# Reading an antibody interface with a lipoyl-binding domain

## The starting design

The target is a lipoyl-binding domain-containing protein from Pirellulaceae, and the binder is an antibody Fv. All structures and binding outcomes here are computed, not measured.

Target sequence: MPHVPLLLADLDLGDIPVLACSWLADQGSRVVEGDRLLEVVAGEVSVDLAAPASGRLVQRCVGPEEPLAIGQVLAVILTGDELS

Starting design: VH: EVQLQESGPSLVKPSQTLSLTCSVTGDSVTNNRWSWIRKFPGNKLEYMGYILPSGATVYHPSLKSRISITRDTSKNQYYLQLNSVTTEDTATYYCASDSSFVWGAGTTVTVSS VL: DIVLTQSPATLSVTPGDSVSLSCRASQSVDDELHWYQQKSHESPRLLIKYATTRGSGIPSRFSGSGSGTDFTLSINSVETEDFGMYFCQQTYKAISTFGGGTKLEIK

Here is the predicted structure of the unmutated complex.
């Protein structure tokens, strides 16, 4: 499976709206599973979302202040042996 | 049966980084949520933040500029880093399983020159 | 932040007495209020979760009641092993808060 999406999982924040805030990795960069990729906010609470797999961050799908839903695709990582 | 054990230095100098390890047995650090909590002198408790199965981390607003919670699934451990500590960070630090309501024994960290 | 106010701060009792400890929240936390016991140099021990549910292995002399903003932990016939600190925790918000504690001590 060469493409792995970062999905917004349930963050245990209740019904507070979640908004994208800032990317912590550049599109095209190599990331390692667990690296922080995207900061989101819910009210005053800050959340760092982690890379679901190691590879190249090929697509950042959301921008600042965009409202987010559980299950939404936020990024795409190209996995495998490629340093593309 | 979940058990948690904190480890790390008992003395840290101001402006340095406090680094603690929580070793977990009886459950995987990739299941449910795992937290750090501290108890100040005078018995005030502060919930510092948690890490989720997805790897996402949630932090107390007052700490977000200097806290990091990470994990190592191969060792079944998760970690606390608190940067730029001051004497006000002197506390007993606990790791905890939020889903099972189990806490570690605690480790006392003093921040002093 | 949701403030949890525990009272009394200290409760001095003789074994065999029955006691009630109070935890009051600054806003409703529904049933997301939990009670712990902590003895010196030990881990906190869950007593009651979700206001009324005893934790595994917790003696029936411990019971919890309340919802919303007013919660009570009751200990029926205190035993010598019950001395220590008691505190409440709300998990209604993602970032929990705790009460200041009640110390239960032998008279």
């Amino acid at each position: 499976m060469p493409h792995v999406p970062l999905l917004l999982a349930d963050l245990d924040l209740g019904d507070i709206p979640v908004l994208a805030c800032s990317w912590l990795a550049d599109q095209g960069s190599r990331v390692v599973e667990g690296d922080r990729l995207l900061e989101v906010v819910a009210g005053e609470v800050s959340v760092d979302l982690a890379a679901p797999a190691s590879g190249r961050l090929v697509q950042r799908c959301v921008g600042p202040e965009e409202p987010l839903a559980i299950g939404q695709v936020l990024a795409v990582i190209l996995t495998g042996d490629e340093l593309s | 049966e979940v058990q948690l054990q904190e480890s790390g230095p008992s003395l840290v100098k101001p402006s340095q980084t406090l680094s603690l390890t929580c070793s977990v047995t009886g459950d995987s650090v990739t299941n449910n949520r795992w937290s750090w909590i501290r108890k100040f002198p005078g018995n005030k408790l502060e919930y510092m933040g948690y890490i989720l199965p997805s790897g996402a981390t949630v932090y107390h607003p007052s700490l977000k500029s200097r806290i990091s919670i990470t994990r190592d699934t191969s060792k079944n451990q998760y970690y606390l880093q608190l940067n730029s500590v001051t004497t006000e960070d002197t506390a007993t630090y606990y790791c905890a399983s939020d889903s099972s309501f189990v806490w570690g024994a605690g480790t006392t960290v003093t921040v002093s020159s | 932040d949701i403030v949890l106010t525990q009272s009394p701060a200290t409760l001095s009792v003789t074994p065999g007495d029955s006691v009630s400890l109070s935890c009051r929240a600054s806003q409703s936390v529904d049933d997301e209020l939990h009670w712990y016991q902590q003895k010196s140099h030990e881990s906190p021990r869950l007593l009651i979760k979700y206001a009324t549910t005893r934790g595994s292995g917790i003696p029936s002399r411990f019971s919890g009641s309340g919802s919303g903003t007013d919660f009570t932990l009751s200990i029926n016939s205190v035993e010598t092993e019950d001395f220590g600190m008691y505190f409440c925790q709300q998990t209604y918000k993602a970032i929990s808060t705790f009460g200041g504690g009640t110390k239960l001590e032998i008279k």

Numbering runs sequentially along each chain, without an antibody numbering scheme. Heavy-chain CDR-H2 lies along a target strand, where heavy-chain T57 and Y59 form backbone hydrogen bonds with target D48 and S46. Heavy-chain A56, V58, P61 and K64 rest against target L49, V47, E44 and S46, respectively.

At a nearby target loop, heavy-chain R33 forms a salt bridge with target D12, heavy-chain Y50 hydrogen-bonds to the backbone of target L11 and D12, and heavy-chain L52 leans on target L11. Each candidate is built from and compared with the reference, the best design so far.

## The heavy chain at the target loop and strand

Do heavy-chain L52Y and S99G improve or worsen predicted binding? They worsen it greatly. Heavy-chain L52 touches target L11, while heavy-chain S99 has no steady contact. The candidate cannot be placed reliably; tyrosine may crowd the loop, or glycine may loosen CDR-H3.

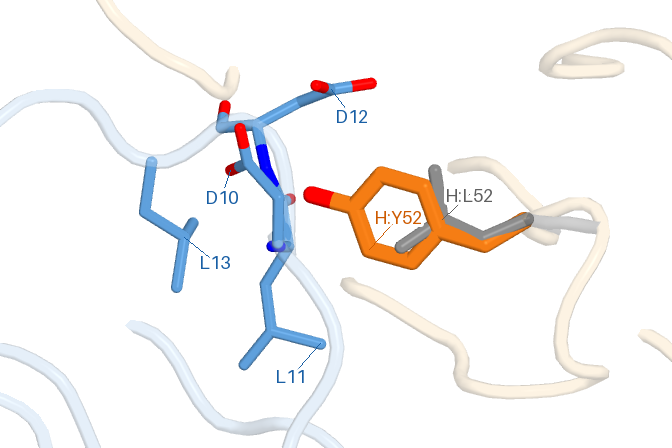
Heavy-chain L52Y laid onto the reference pose near target D10, L11, D12 and L13, with the old side chain gray, the new one orange and target residues blue. Here and below, any dashes link polar atoms that lie close in one sampled model; the text follows the consensus of the predictions, so the two can differ.

After heavy-chain R33H and Y50F, is the binder expected to attach better? No, far less well, and its position becomes uncertain. Histidine is shorter than arginine and mostly neutral, and phenylalanine lacks a hydroxyl, so the polar links to target L11 and D12 probably suffer.

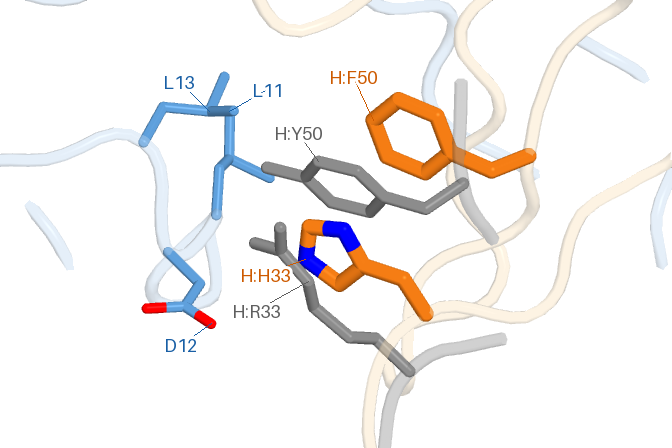
Heavy-chain R33H and Y50F beside target L11, D12 and L13.

Say we introduce heavy-chain R33F and Y59W: gain, loss, or no real change? A large predicted loss, with no dependable pose. Phenylalanine cannot keep the salt bridge to target D12, and tryptophan might disturb the backbone pairing with target S46.

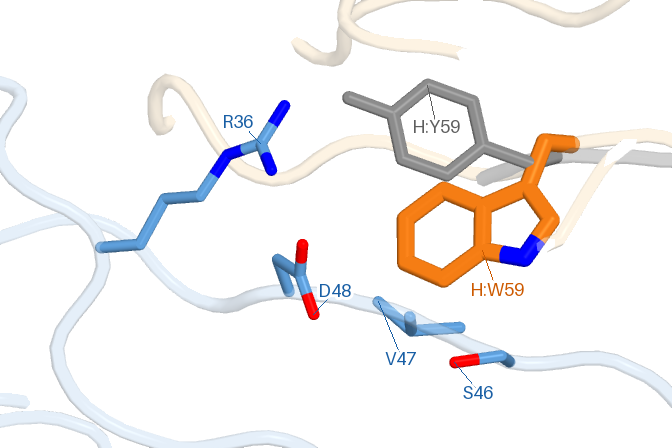
Heavy-chain Y59W laid onto the reference pose near target R36, S46, V47 and D48.

How would you describe the impact of heavy-chain A56I and Y59L? Strongly negative, the prediction says. The original residues meet the strand at target L49 and S46. No clear binding mode emerges, and either replacement could be upsetting that fit.

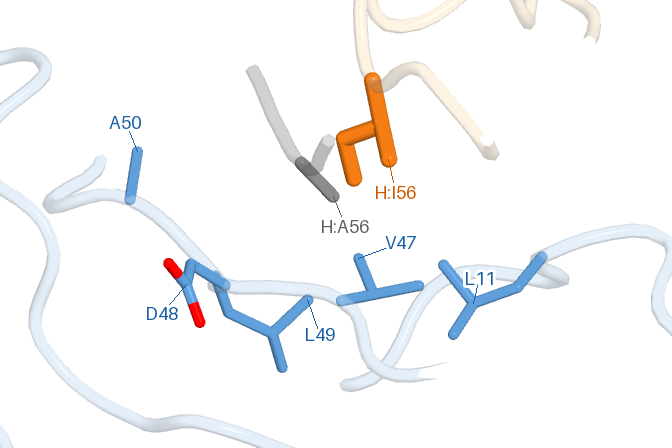
Heavy-chain A56I near target L11, V47, D48, L49 and A50.

What do heavy-chain W34L and T57M do to predicted affinity? They raise it, and this candidate becomes the reference. Heavy-chain M57 keeps the backbone bond to target D48 and adds packing against target R36 and D48, although heavy-chain Y50 loses its bond to target D12 and heavy-chain A56 eases off target L49. Methionine's reach may explain the gain, but heavy-chain position 34, without steady contact before or after, could act indirectly.

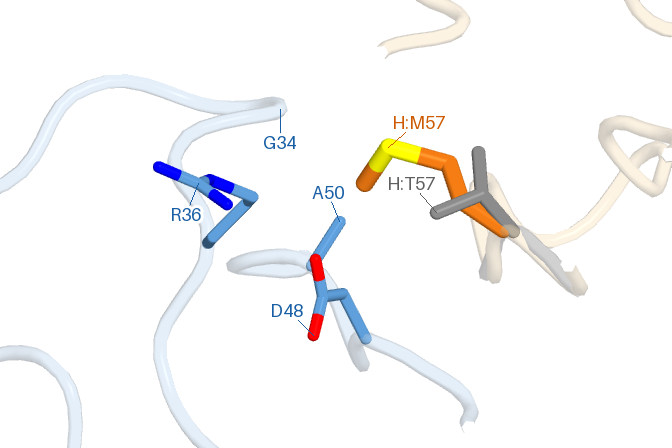
Heavy-chain T57M beside target G34, R36, D48 and A50.

Quick check on heavy-chain A56I alone: gain, loss, or wash? A large computed loss. The alanine only grazes target L11 and V47 through L49, yet isoleucine leaves no reliable pose. There is probably too little room for a branched side chain.

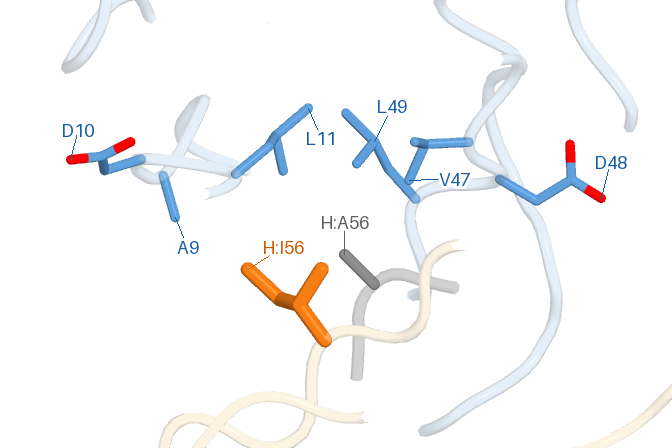
Heavy-chain A56I among target A9, D10, L11, V47, D48 and L49.

## Around CDR-H1 and CDR-H2

Does heavy-chain N31S improve or worsen modelled binding? Neither; it looks neutral, and the reference stays. Neither side chain holds a steady contact with the target, which plausibly explains the indifference.

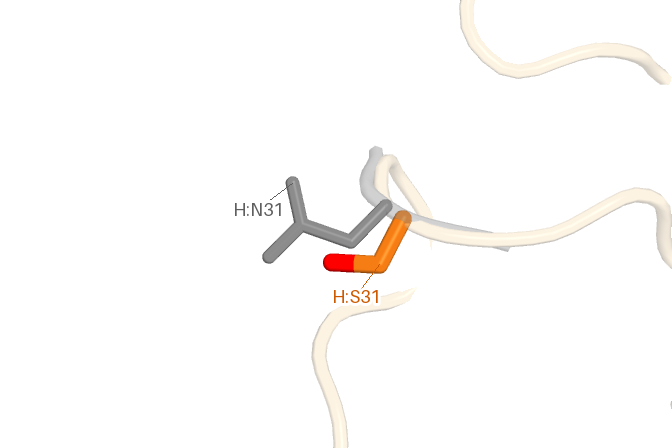
Heavy-chain N31S, with no target residue close enough to draw.

After heavy-chain L52S, is the binder predicted to attach better? No, much less well. Leucine lies against target L11, whereas the serine candidate finds no convincing placement. A small polar side chain probably cannot supply that hydrophobic contact.

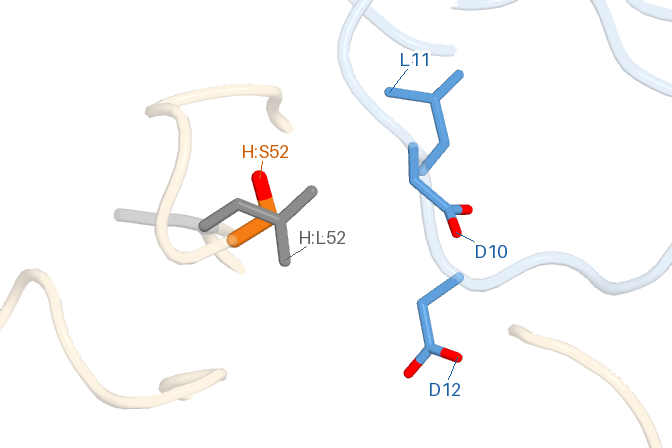
Heavy-chain L52S near target D10, L11 and D12.

Suppose we build in heavy-chain G55Y: gain, loss, or no real change? A predicted gain, which is carried forward. Glycine only brushes target D48 and A50, while tyrosine settles against target E33, G34 and A50 and forms a backbone hydrogen bond with that alanine. The replacement seems to cover unused surface and extend the strand pairing.

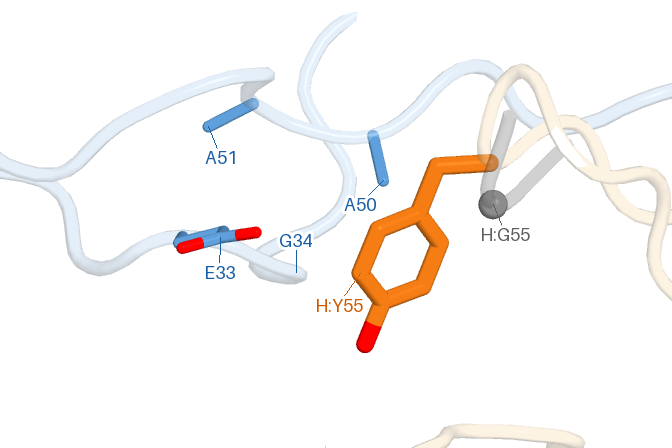
Heavy-chain G55Y beside target E33, G34, A50 and A51.

## The light chain and CDR-H2

How would you rate the impact of light-chain E32K and A94G? Strongly positive in the prediction, and both join the reference. Alanine merely skims target D12 and L13, but glycine bonds backbone to backbone with target L13. Heavy-chain Y50 regains its bond to target D12 and packs against it, and heavy-chain V58 reaches target L13.

Glycine may let the target loop sit closer. Light-chain position 32 has no steady contact either way, but lysine could suit this acidic target from a distance, so neither replacement earns sole credit.

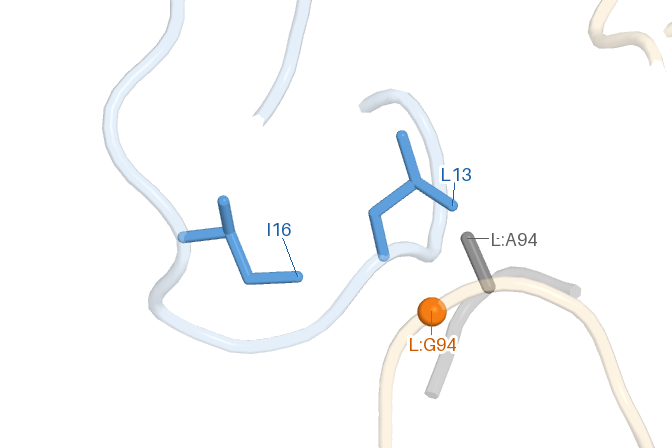
Light-chain A94G near target L13 and I16, with the old binder laid onto the new pose.

What do heavy-chain L52F and Y59N do to computed affinity? They reduce it sharply. Phenylalanine touches target D12 as well as L11, and asparagine keeps the backbone bond to target S46. However, heavy-chain Y50 loses its hold on target D12, and heavy-chain Y55 its bond to target A50. The new ring may be displacing its neighbors.

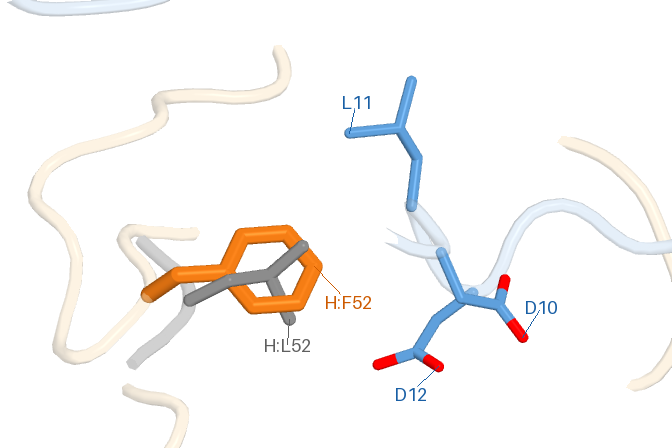
Heavy-chain L52F beside target D10, L11 and D12.

Heavy-chain Y59M with light-chain K93W: gain, loss, or wash? A large predicted loss. Light-chain K93 forms a salt bridge with target D15 and rests on target I16; tryptophan keeps only the latter contact. Methionine retains the backbone bond and adds packing along target S46 through D48.

Heavy-chain Y55 and K64 gain polar contacts, but the former loses its bond to target A50, and heavy-chain Y50 stops packing against target D12. These losses and the missing salt bridge may outweigh the additions.

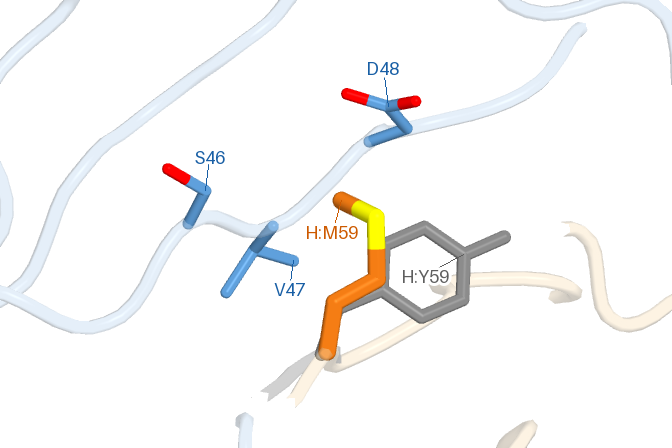
Heavy-chain Y59M along target S46, V47 and D48.

Can you tell whether heavy-chain Y55F improves or worsens binding? Neither, by the prediction, so tyrosine stays. Phenylalanine preserves the packing against target G34 and A50 and the backbone bond, and also touches target E33. The hydroxyl appears dispensable.

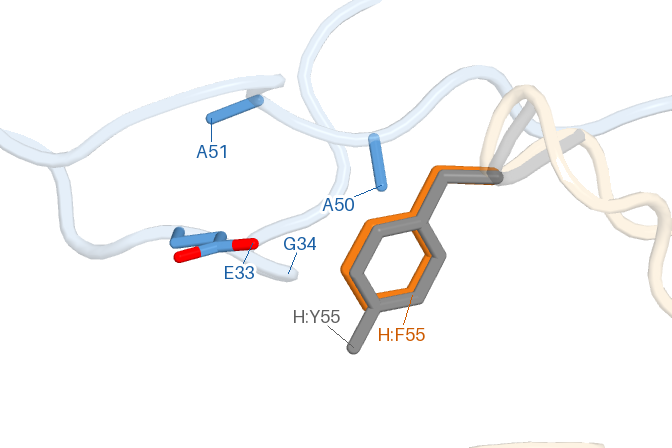
Heavy-chain Y55F near target E33, G34, A50 and A51.

## Both chains around the target loop

With heavy-chain Y50F and light-chain G94W, is the binder expected to attach better? No, less well. Phenylalanine gives up the hydrogen bonds to target L11 and D12, and tryptophan trades the backbone bond to target L13 for packing against target L13 and V45. Heavy-chain K64 gains polar contacts, but heavy-chain V58, Y59 and P61 lose contacts with target L13, S46 and E44, respectively, suggesting a shifted fit.

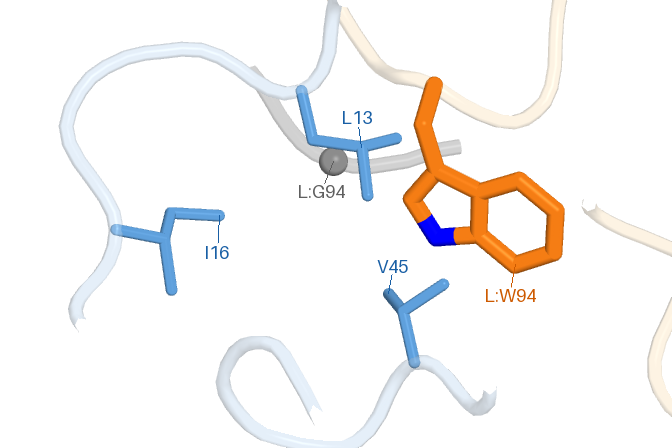
Light-chain G94W beside target L13, I16 and V45.

Say we engineer in heavy-chain L52K and light-chain G94I: gain, loss, or no real change? A large modelled loss, without a trustworthy pose. Lysine brings charge to the hydrophobic contact with target L11, and isoleucine adds bulk where glycine bonds to target L13. Either could be responsible.

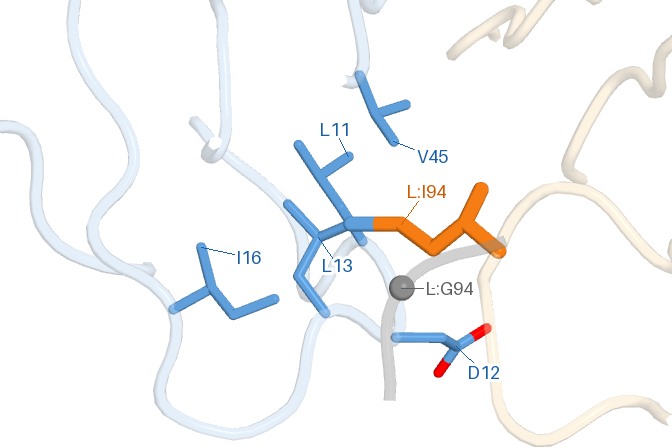
Light-chain G94I among target L11, D12, L13, I16 and V45.

How would you describe the effect of heavy-chain R33W and Y59L? Strongly negative, as computed. Tryptophan lies against target L11 and D12 but forfeits the salt bridge, while leucine keeps the backbone bond to target S46. Heavy-chain Y50 also loses its packing against target D12. New contacts from heavy-chain M57 and K64 to target R36 and E39 apparently cannot compensate.

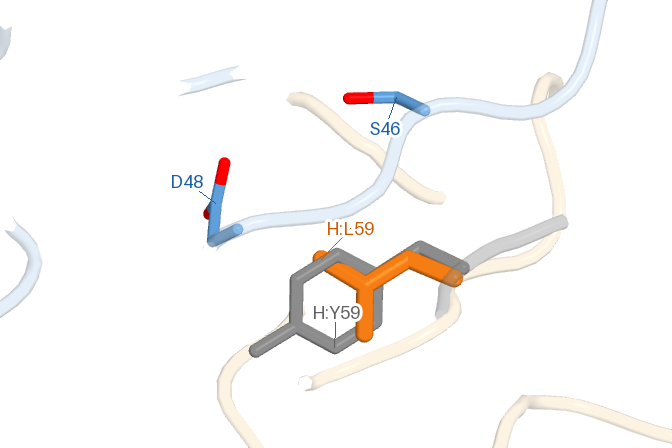
Heavy-chain Y59L near target S46 and D48.

What do heavy-chain L52F and S54N do to predicted affinity? They reduce it. Heavy-chain position 54 only grazes target A9 with either side chain. Phenylalanine again extends its contact from target L11 to D12, and heavy-chain Y50 again loses its bond and packing there, suggesting that the two rings compete for space.

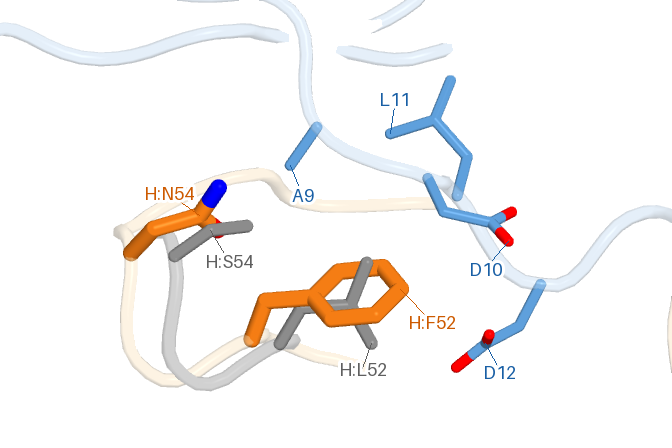
Heavy-chain L52F and S54N beside target A9, D10, L11 and D12.

## The whole interface

The best design carries heavy-chain W34L, G55Y and T57M with light-chain E32K and A94G. It is predicted to bind far better than the start, with a confidently modelled interface.

Final design: VH: EVQLQESGPSLVKPSQTLSLTCSVTGDSVTNNRLSWIRKFPGNKLEYMGYILPSYAMVYHPSLKSRISITRDTSKNQYYLQLNSVTTEDTATYYCASDSSFVWGAGTTVTVSS VL: DIVLTQSPATLSVTPGDSVSLSCRASQSVDDKLHWYQQKSHESPRLLIKYATTRGSGIPSRFSGSGSGTDFTLSINSVETEDFGMYFCQQTYKGISTFGGGTKLEIK

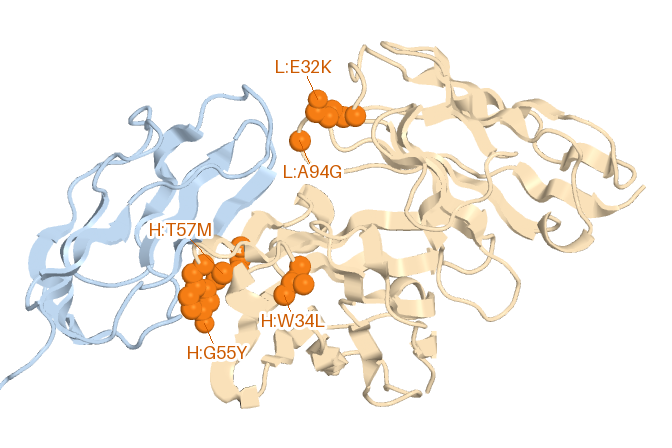
The final complex, with the target pale blue, the binder pale orange and side chains that differ from the start as orange spheres.

Along the strand, the predictions favor backbone pairing of heavy-chain positions 55, 57 and 59 with target A50, D48 and S46. On the heavy chain, that goes with an aromatic ring at 55, a small residue at 56, and methionine at 57, tested only alongside leucine at 34. Heavy-chain Y59 is the safer choice, since every candidate replacing it fares worse, though each also carries another replacement.

At the loop, they favor heavy-chain R33 and light-chain K93 opposite target D12 and D15, the hydroxyl of heavy-chain Y50 toward the target backbone, heavy-chain L52 against target L11, and light-chain G94 beside target L13, accompanied by light-chain K32. Much of this evidence comes from paired replacements. The predictions discourage extra bulk at heavy-chain 56 or light-chain 94, polar or aromatic residues at heavy-chain 52, and trading the loop's salt bridges or hydrogen bonds for more packing.